Q: What are the starting sequences, and how does the binder sit?

A: The target is an EVE domain-containing protein from a Dehalococcoidia bacterium, possibly just one domain of it.

Target: MKSSPDQKPHCYFAVFGNPHTPGHVHVEEGGYGHKNLPEDLLQGDLLLLYCTGTYAKYQRSVPGFGIVSEVSKEFKKFKYDYFPFKIPLPLEYIRFQLTNQDLDKLSNIRFDSYWFFRISNESFSSVMRGALLSSNKNVF

Starting minibinder, 75 residues: LSKLTAKTIEEIVEEFERRIDKADEKFTPEEKAEKKRILREFARDAMPIPKKMTKRQLRNLLRVIVGDVGGDDDN

Predicted complex (target, then binder):
């Protein structure tokens, strides 16, 4: 099922742990399976793709964003098109851009406990505007 | 065609600029100018990204990045 062309996309923070853990994937692979996909996840939705401290290549950063290309609730899988930033966005930058409500969600991330959570369009927009407009700068 | 080109990116940017201009009840002139600036800066920087981005994906991304500027019901 895909979103209506006129629907405003939802935005999510999608979390990636150590890609060598069985069942985990690399962020560049463009999708994964999860037993509890968000019920309102639809094609066209937007993802900030956060890699945790156990993800050695992108430790505690967002190396890019995703646009959901496929959701299969039956098979509990989703796919996204991956769009890398020139420089991965460090966690401290992300923390400065999120709304207080979304920052509280991020602060409650536990290892392997939160794989996917909804964020506001404002949080997504703030991260994107800063990242894209200043991608060649070390903004913190 | 679903692929982005410099021409189709410019058409989408101009569409959003028109929506911004028509949103008098939502935005002051200063806010409109800032949204147009953000739109044009994003469109310029997005050119390195668009290999796989479709026109629909770009429109939806811009609706989030620039904010709700009205005109969502134009079709």
């Amino acid at each position: 099922m895909k979103s209506s062309p006129d629907q405003k996309p939802h935005c999510y923070f999608a979390v990636f742990g150590n890609p060598h853990t069985p069942g985990h994937v690399h962020v560049e692979e463009g999708g994964y399976g999860h037993k509890n996909l968000p019920e309102d996840l639809l094609q066209g939705d937007l993802l900030l793709l956060y890699c945790t401290g156990t993800y050695a290549k992108y430790q505690r950063s967002v190396p890019g964003f995703g646009i959901v290309s496929e959701v299969s609730k039956e098979f509990k899988k989703f796919k996204y098109d991956y769009f890398p930033f020139k420089i991965p966005l460090p966690l401290e930058y992300i923390r400065f851009q999120l709304t207080n409500q979304d920052l509280d969600k991020l602060s409650n991330i536990r290892f392997d406990s939160y794989w996917f959570f909804r964020i506001s369009n404002e949080s997504f927009s703030s991260v994107m505007r800063g990242a894209l407009l200043s991608s060649n700068k070390n903004v913190f | 065609l679903s692929k982005l080109t410099a021409k189709t990116i410019e058409e989408i940017v101009e569409e959003f600029e028109r929506r911004i201009d028509k949103a008098d009840e939502k935005f002051t002139p200063e806010e409109k100018a800032e949204k147009k600036r953000i739109l044009r800066e994003f469109a310029r920087d997005a050119m390195p990204i668009p290999k796989k981005m479709t026109k629909r994906q770009l429109r939806n991304l811009l609706r989030v990045i620039v904010g709700d500027v009205g005109g969502d019901d134009d079709n």

All structures and binding outcomes here are in silico predictions, not measurements.

The binder engages mainly through its second and third helices. On the third, Val64 nestles among target Pro9, Cys11, Leu46, Asn121 and Phe124, while Ile65 lies against target Met128 and Arg129. Binder Leu61 meets target Leu46, Phe65 and Phe124, and Gln57 hydrogen-bonds to target Asp81. On the second helix, Ile38, Phe42 and Ile49 touch target Arg129, Leu132 and Phe83, respectively.

Q: What do the binder substitutions Arg56Trp, Gln57Lys and Asn60Thr do?

A: The variant ranks about level with the starting design, which stays the parent sequence. Trp56 leaves target Pro5 for Gln43 and Gly44, and Thr60 keeps the contact with target Pro9. Lys57 replaces the hydrogen bond to target Asp81 with a salt bridge, so this acid apparently accepts either a neutral or a charged partner.

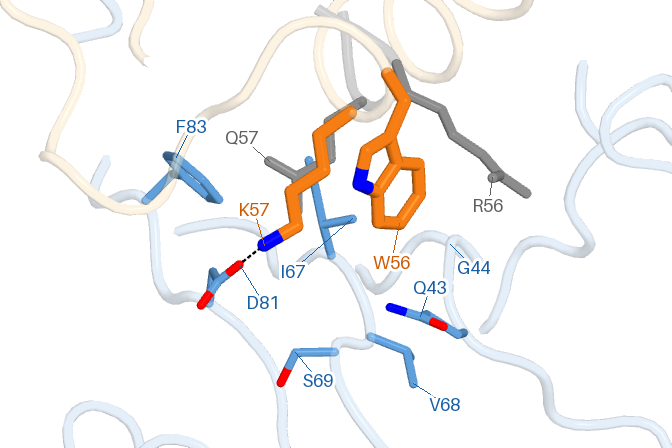
Arg56Trp and Gln57Lys near target Gln43, Gly44, Ile67 and Asp81, with old side chains gray, new ones orange and target residues blue. In every panel, a dashed line is a polar contact in that particular model; the description keeps to bonds found in a majority of the models.

Q: What about Asn60Glu with Asp68His?

A: The prediction is essentially unchanged, and neither is kept. Glu60 rests on target Pro9 as asparagine did, and His68, like the aspartate, only grazes target Lys8. Position 60 seems to tolerate several polar side chains.

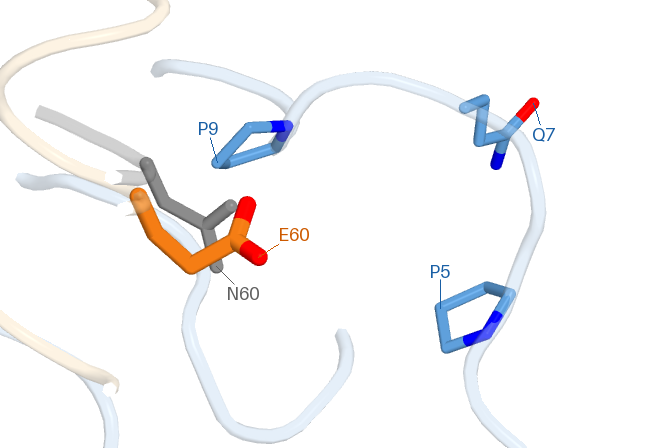
Asn60Glu beside target Pro5, Gln7 and Pro9.

Q: How does Ala46Gly fare?

A: It gives a predicted gain and becomes the parent sequence. Neither residue makes a lasting target contact from this second-helix position, and binder Arg56 loses its contact with target Pro5. Glycine usually makes a helix more flexible, but the contacts do not explain the gain.

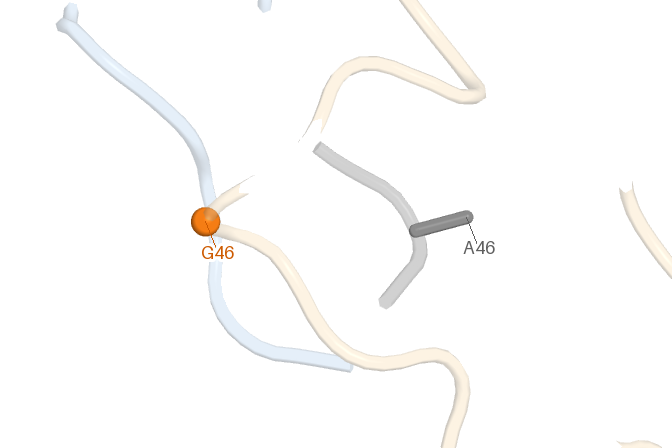
Ala46Gly, with the old binder overlaid on the new pose and no target residue close enough to draw.

Q: And Met47Ala?

A: It makes no real difference to the ranking and is set aside. Neither side chain engages the target steadily, which suggests that the methionine adds little to the interface.

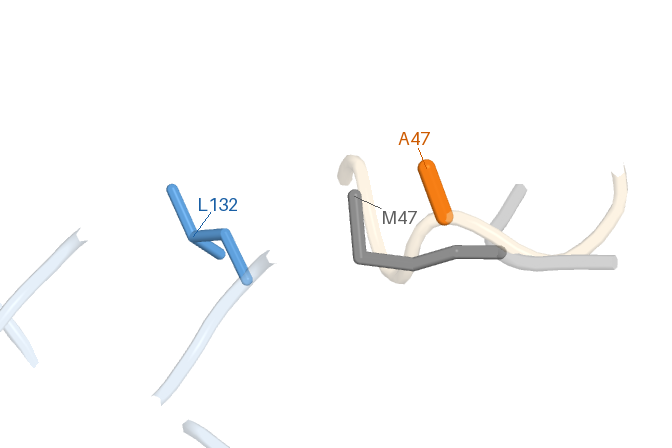
Met47Ala near target Leu132, with the old binder overlaid on the new pose.

Q: What happens with Arg19Lys and Pro50Leu?

A: The pair comes out ahead in the prediction, and both are carried forward. Position 19, in the first helix, has no steady target contact, and Leu50 gives up the proline's contact with target Phe83. The pose shifts: binder Phe42 gains target Met128, Ile49 gains Phe65 and Met53 gains Ile67, while binder Leu61 draws away from its hydrophobic partners. Removing a proline may let the second helix settle differently, though neither substitution is tested alone.

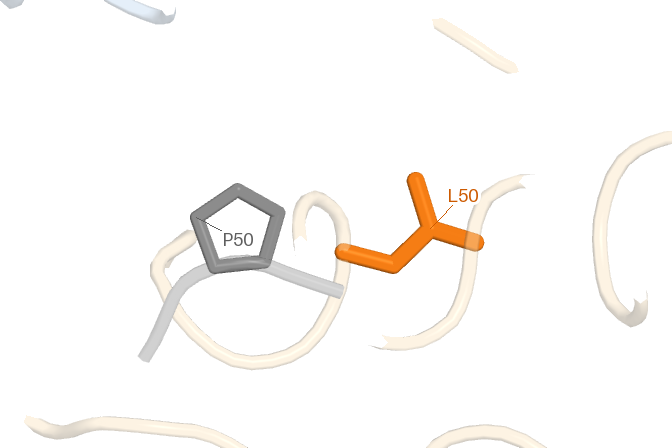
Pro50Leu, with the old binder overlaid on the new pose and no target residue close enough to draw.

Q: What comes of Asp45Leu with Ile49Val?

A: This variant ranks worse, so the parent sequence stands. Leu45 touches target Leu132 as the aspartate did. The shorter Val49 keeps target Phe83 but trades Phe65 for Phe140, and in the shifted pose binder Ile65 stops packing against target Ser125 and Arg129. Isoleucine's extra reach may help seat the helix, although Leu45 could also be responsible.

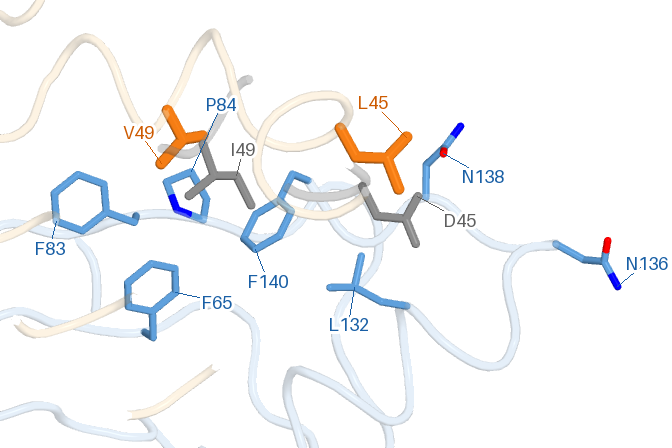
Asp45Leu and Ile49Val among target Phe65, Phe83, Leu132 and Phe140.

Q: How do Thr8Glu, Met47Ala and Asp73Trp do together?

A: They are predicted to stabilize the complex, and all three join the parent sequence. None holds a target contact before or after, whether in the first helix, the second helix or the tail, so the contacts offer no explanation. Met47Ala was neutral in an earlier background, which hints at the other two or at the combination.

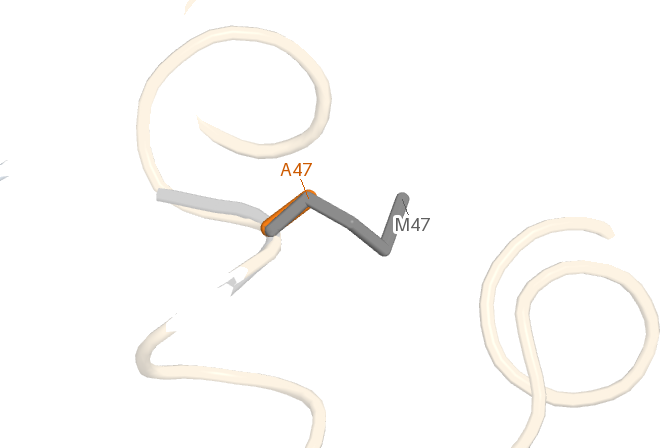
Met47Ala, with no target residue near enough to be shown.

Q: What does Ile38Val do?

A: It ranks about the same and is not adopted. Valine lies against target Arg129 just as isoleucine does, so the smaller branched side chain seems sufficient.

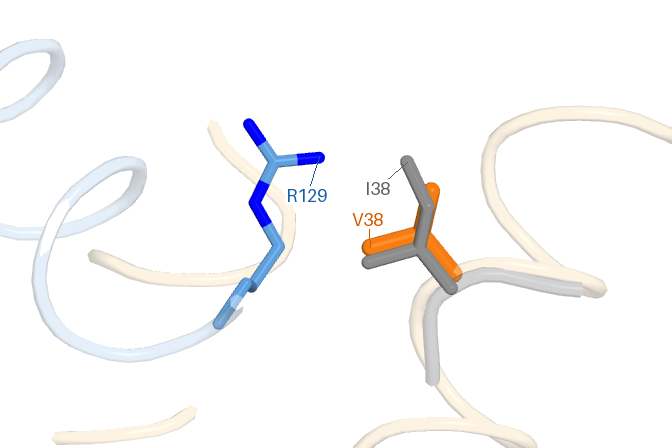
Ile38Val beside target Arg129.

Q: What about Gly46Ile, Gln57Met and Asp68His?

A: The combination is inferior by the score and is dropped. Ile46 reaches target Phe140, where glycine only brushed Leu132, and His68 makes no steady contact. Met57 still touches target Ile67 and Asp81 but loses the hydrogen bond to the acid. Binder Lys52 also loses target Phe83, and Met53 loses Ile67. The missing polar partner or the bulk at 46 could each contribute.

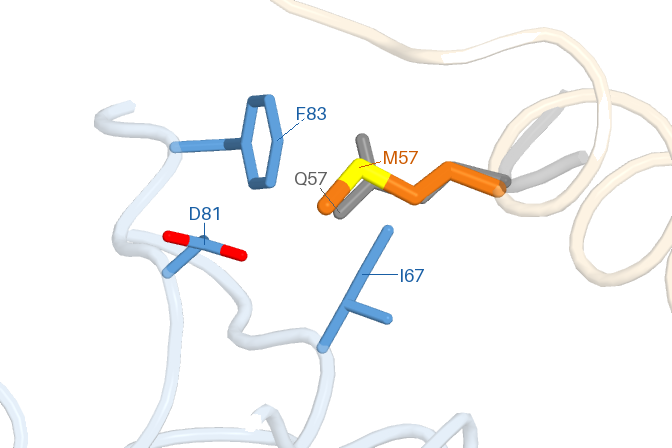
Gln57Met near target Ile67, Asp81 and Phe83.

Q: And Ala6Asp with Arg56Lys?

A: The prediction holds about steady, and the parent sequence is retained. Binder position 6 has no target contact to speak of, and Lys56 loses only a glancing one with target Pro5. Binder Arg63 gains a hydrogen bond to the backbone of target Asp6, without evident benefit.

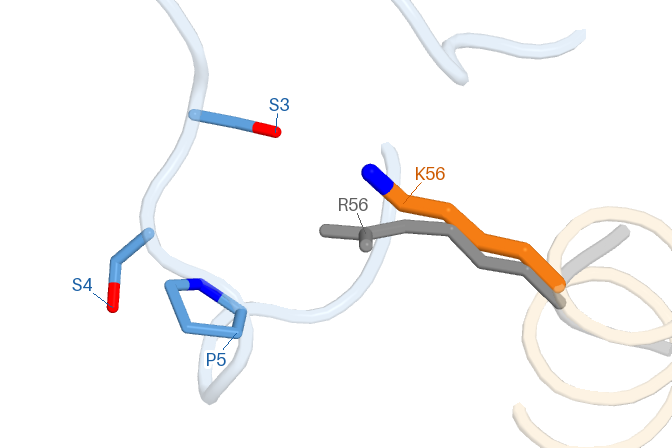
Arg56Lys near target Ser3, Ser4 and Pro5.

Q: What is the result of Phe42Trp with Ile49Asn?

A: A large predicted loss, and both are discarded. Trp42 keeps target Met128 and Leu132 but exchanges Arg129 for Phe65. Asn49 keeps target Phe83, loses Phe65 and hydrogen-bonds to the backbone of Pro84. The binder shifts, and its Val64 loses target Cys11. A bulkier ring and a polar amide on this hydrophobic surface plausibly unseat it, though their shares cannot be separated.

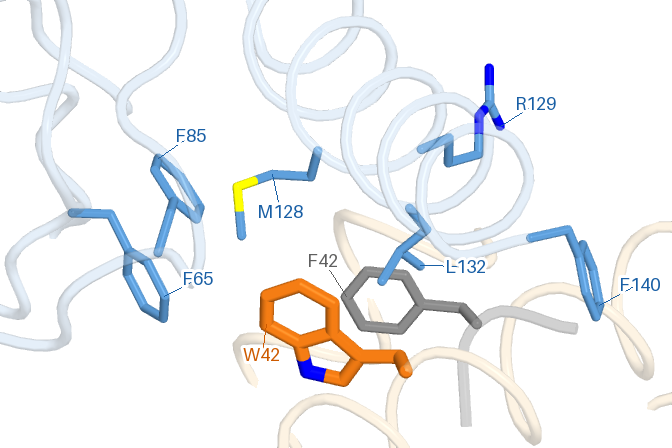
Phe42Trp among target Phe65, Met128, Arg129 and Leu132.

Q: How about Pro48His and Val64Arg?

A: The variant falls far behind in the prediction and is not kept. His48 reaches target Lys86, where proline had no partner. Arg64 keeps valine's neighbors, adds target Lys8, and hydrogen-bonds to Asn121 and the Pro9 backbone, while binder Ile65 loses target Arg129. Placing a long, charged side chain in a largely nonpolar pocket probably costs more than those bonds repay, though His48 may contribute.

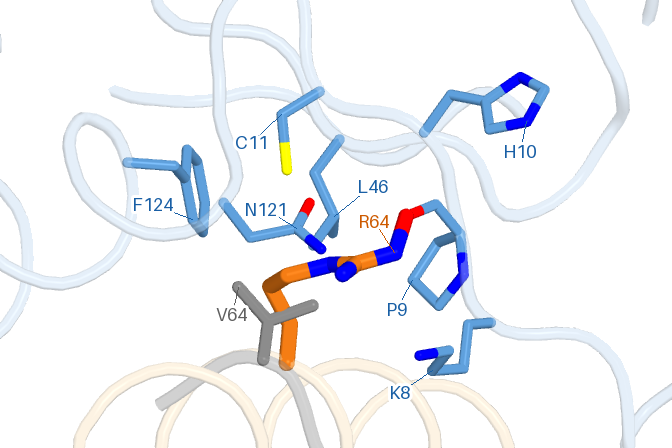
Val64Arg among target Lys8, Pro9, Cys11, Leu46, Asn121 and Phe124.

Q: What do Glu41Leu, Ile65Trp and Asp74Glu do?

A: They are predicted to destabilize the complex, leaving the parent sequence in place. Leu41 meets target Leu132, where glutamate only skimmed Leu133. Trp65 keeps target Met128 and Arg129 and adds Leu132, but loses the packing and backbone hydrogen bond with Ser125. Glu74 touches target Lys8 without the aspartate's salt bridge. The added hydrophobic contact seems not to cover these losses.

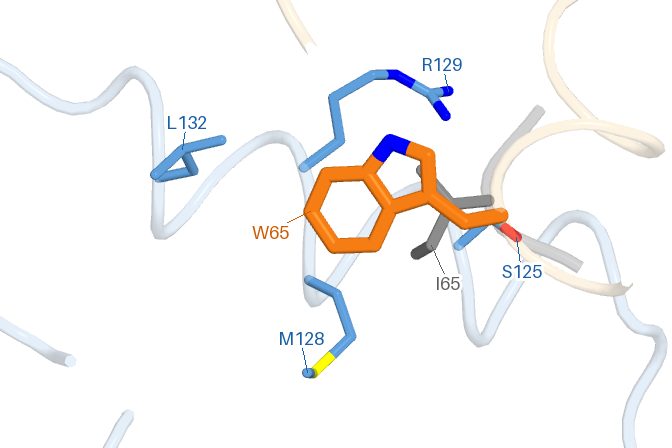
Ile65Trp beside target Ser125, Met128, Arg129 and Leu132.

Q: And Val64Ala with Ile65Tyr?

A: This pair ranks far worse and is rejected. Ala64 gains a backbone hydrogen bond to target Ser125, but of valine's pocket it reaches only Pro9. Tyr65 hydrogen-bonds to target Arg129 yet loses Met128. The likely cost is an underfilled pocket beside weakened hydrophobic packing.

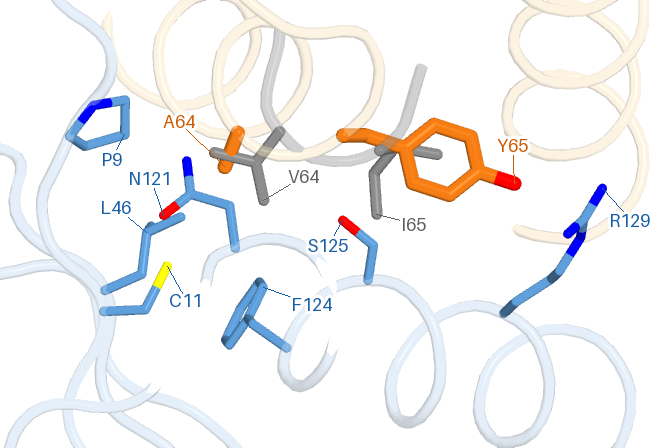
Val64Ala and Ile65Tyr among target Pro9, Cys11, Leu46, Phe124, Ser125 and Arg129.

Q: What does Arg63Trp change?

A: The ranking hardly moves, so arginine stays. It only grazes target Gln7, whereas tryptophan spreads along Asp6, Gln7, Lys8 and Pro9. That polar terminal loop may be too exposed or mobile to reward extra contact.

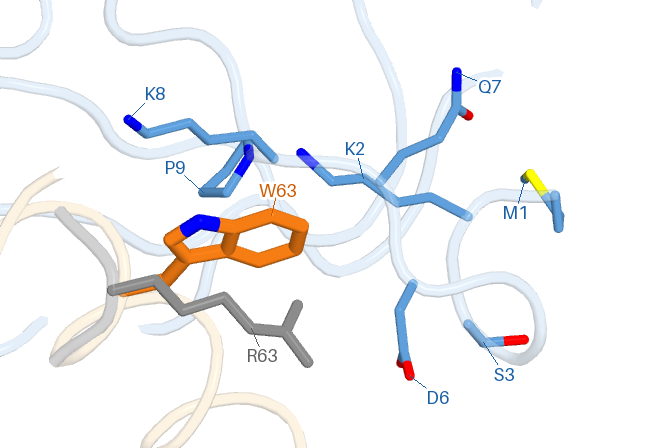
Arg63Trp along target Asp6, Gln7, Lys8 and Pro9.

Q: What about Glu41Arg, Leu61Gly and Ile65Pro?

A: The predicted loss is large, and none is retained. No reliable pose emerges, so new contacts cannot be described. In the parent sequence, Glu41 and Leu61 touch the target only lightly, while Ile65 contacts target Ser125, Met128 and Arg129. Glycine and proline may well disrupt the third helix, and Arg41 adds positive charge to a face already near target Arg129.

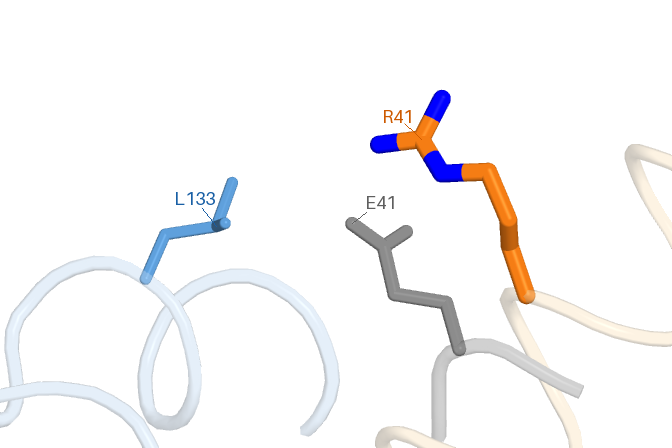
Glu41Arg near target Leu133, with the variant overlaid on the earlier design's pose.

Q: Which design is best overall?

A: The one carrying Thr8Glu, Arg19Lys, Ala46Gly, Met47Ala, Pro50Leu and Asp73Trp. It ranks far better than the start, with a confidently predicted interface.

Final sequence: LSKLTAKEIEEIVEEFERKIDKADEKFTPEEKAEKKRILREFARDGAPILKKMTKRQLRNLLRVIVGDVGGDWDN

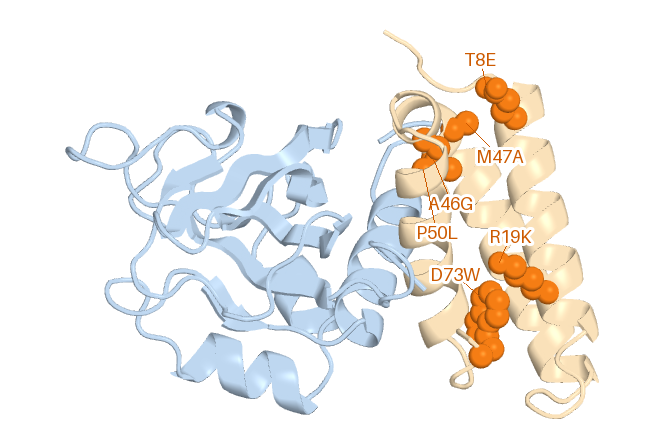
The whole final complex, with the target pale blue, the binder pale orange and side chains that differ from the start as orange spheres.

Q: What does this target want from a binder?

A: The predictions favor medium-sized hydrophobic side chains at the core: binder Val64 in the pocket around target Cys11, Leu46 and Phe124, Ile65 against target Ser125, Met128 and Arg129, and Phe42 on target Met128 and Leu132. Binder Ile49 and Met53 cover target Phe65 and Phe83. Around them, the predictions are consistent with a hydrogen-bond donor at 57 for target Asp81 and an aspartate at 74 for target Lys8. Binder positions 38, 56, 60 and 63 tolerate the alternatives tried.

The predictions disfavor variants with a charged or tiny residue at 64, an aromatic or proline at 65, or a shorter or polar residue at 49, although each comes with other substitutions. Extra contacts alone do not ensure a predicted gain. The retained substitutions all lack steady target contacts, suggesting that the predictions favor preserving the core side chains while adjusting the scaffold that positions them.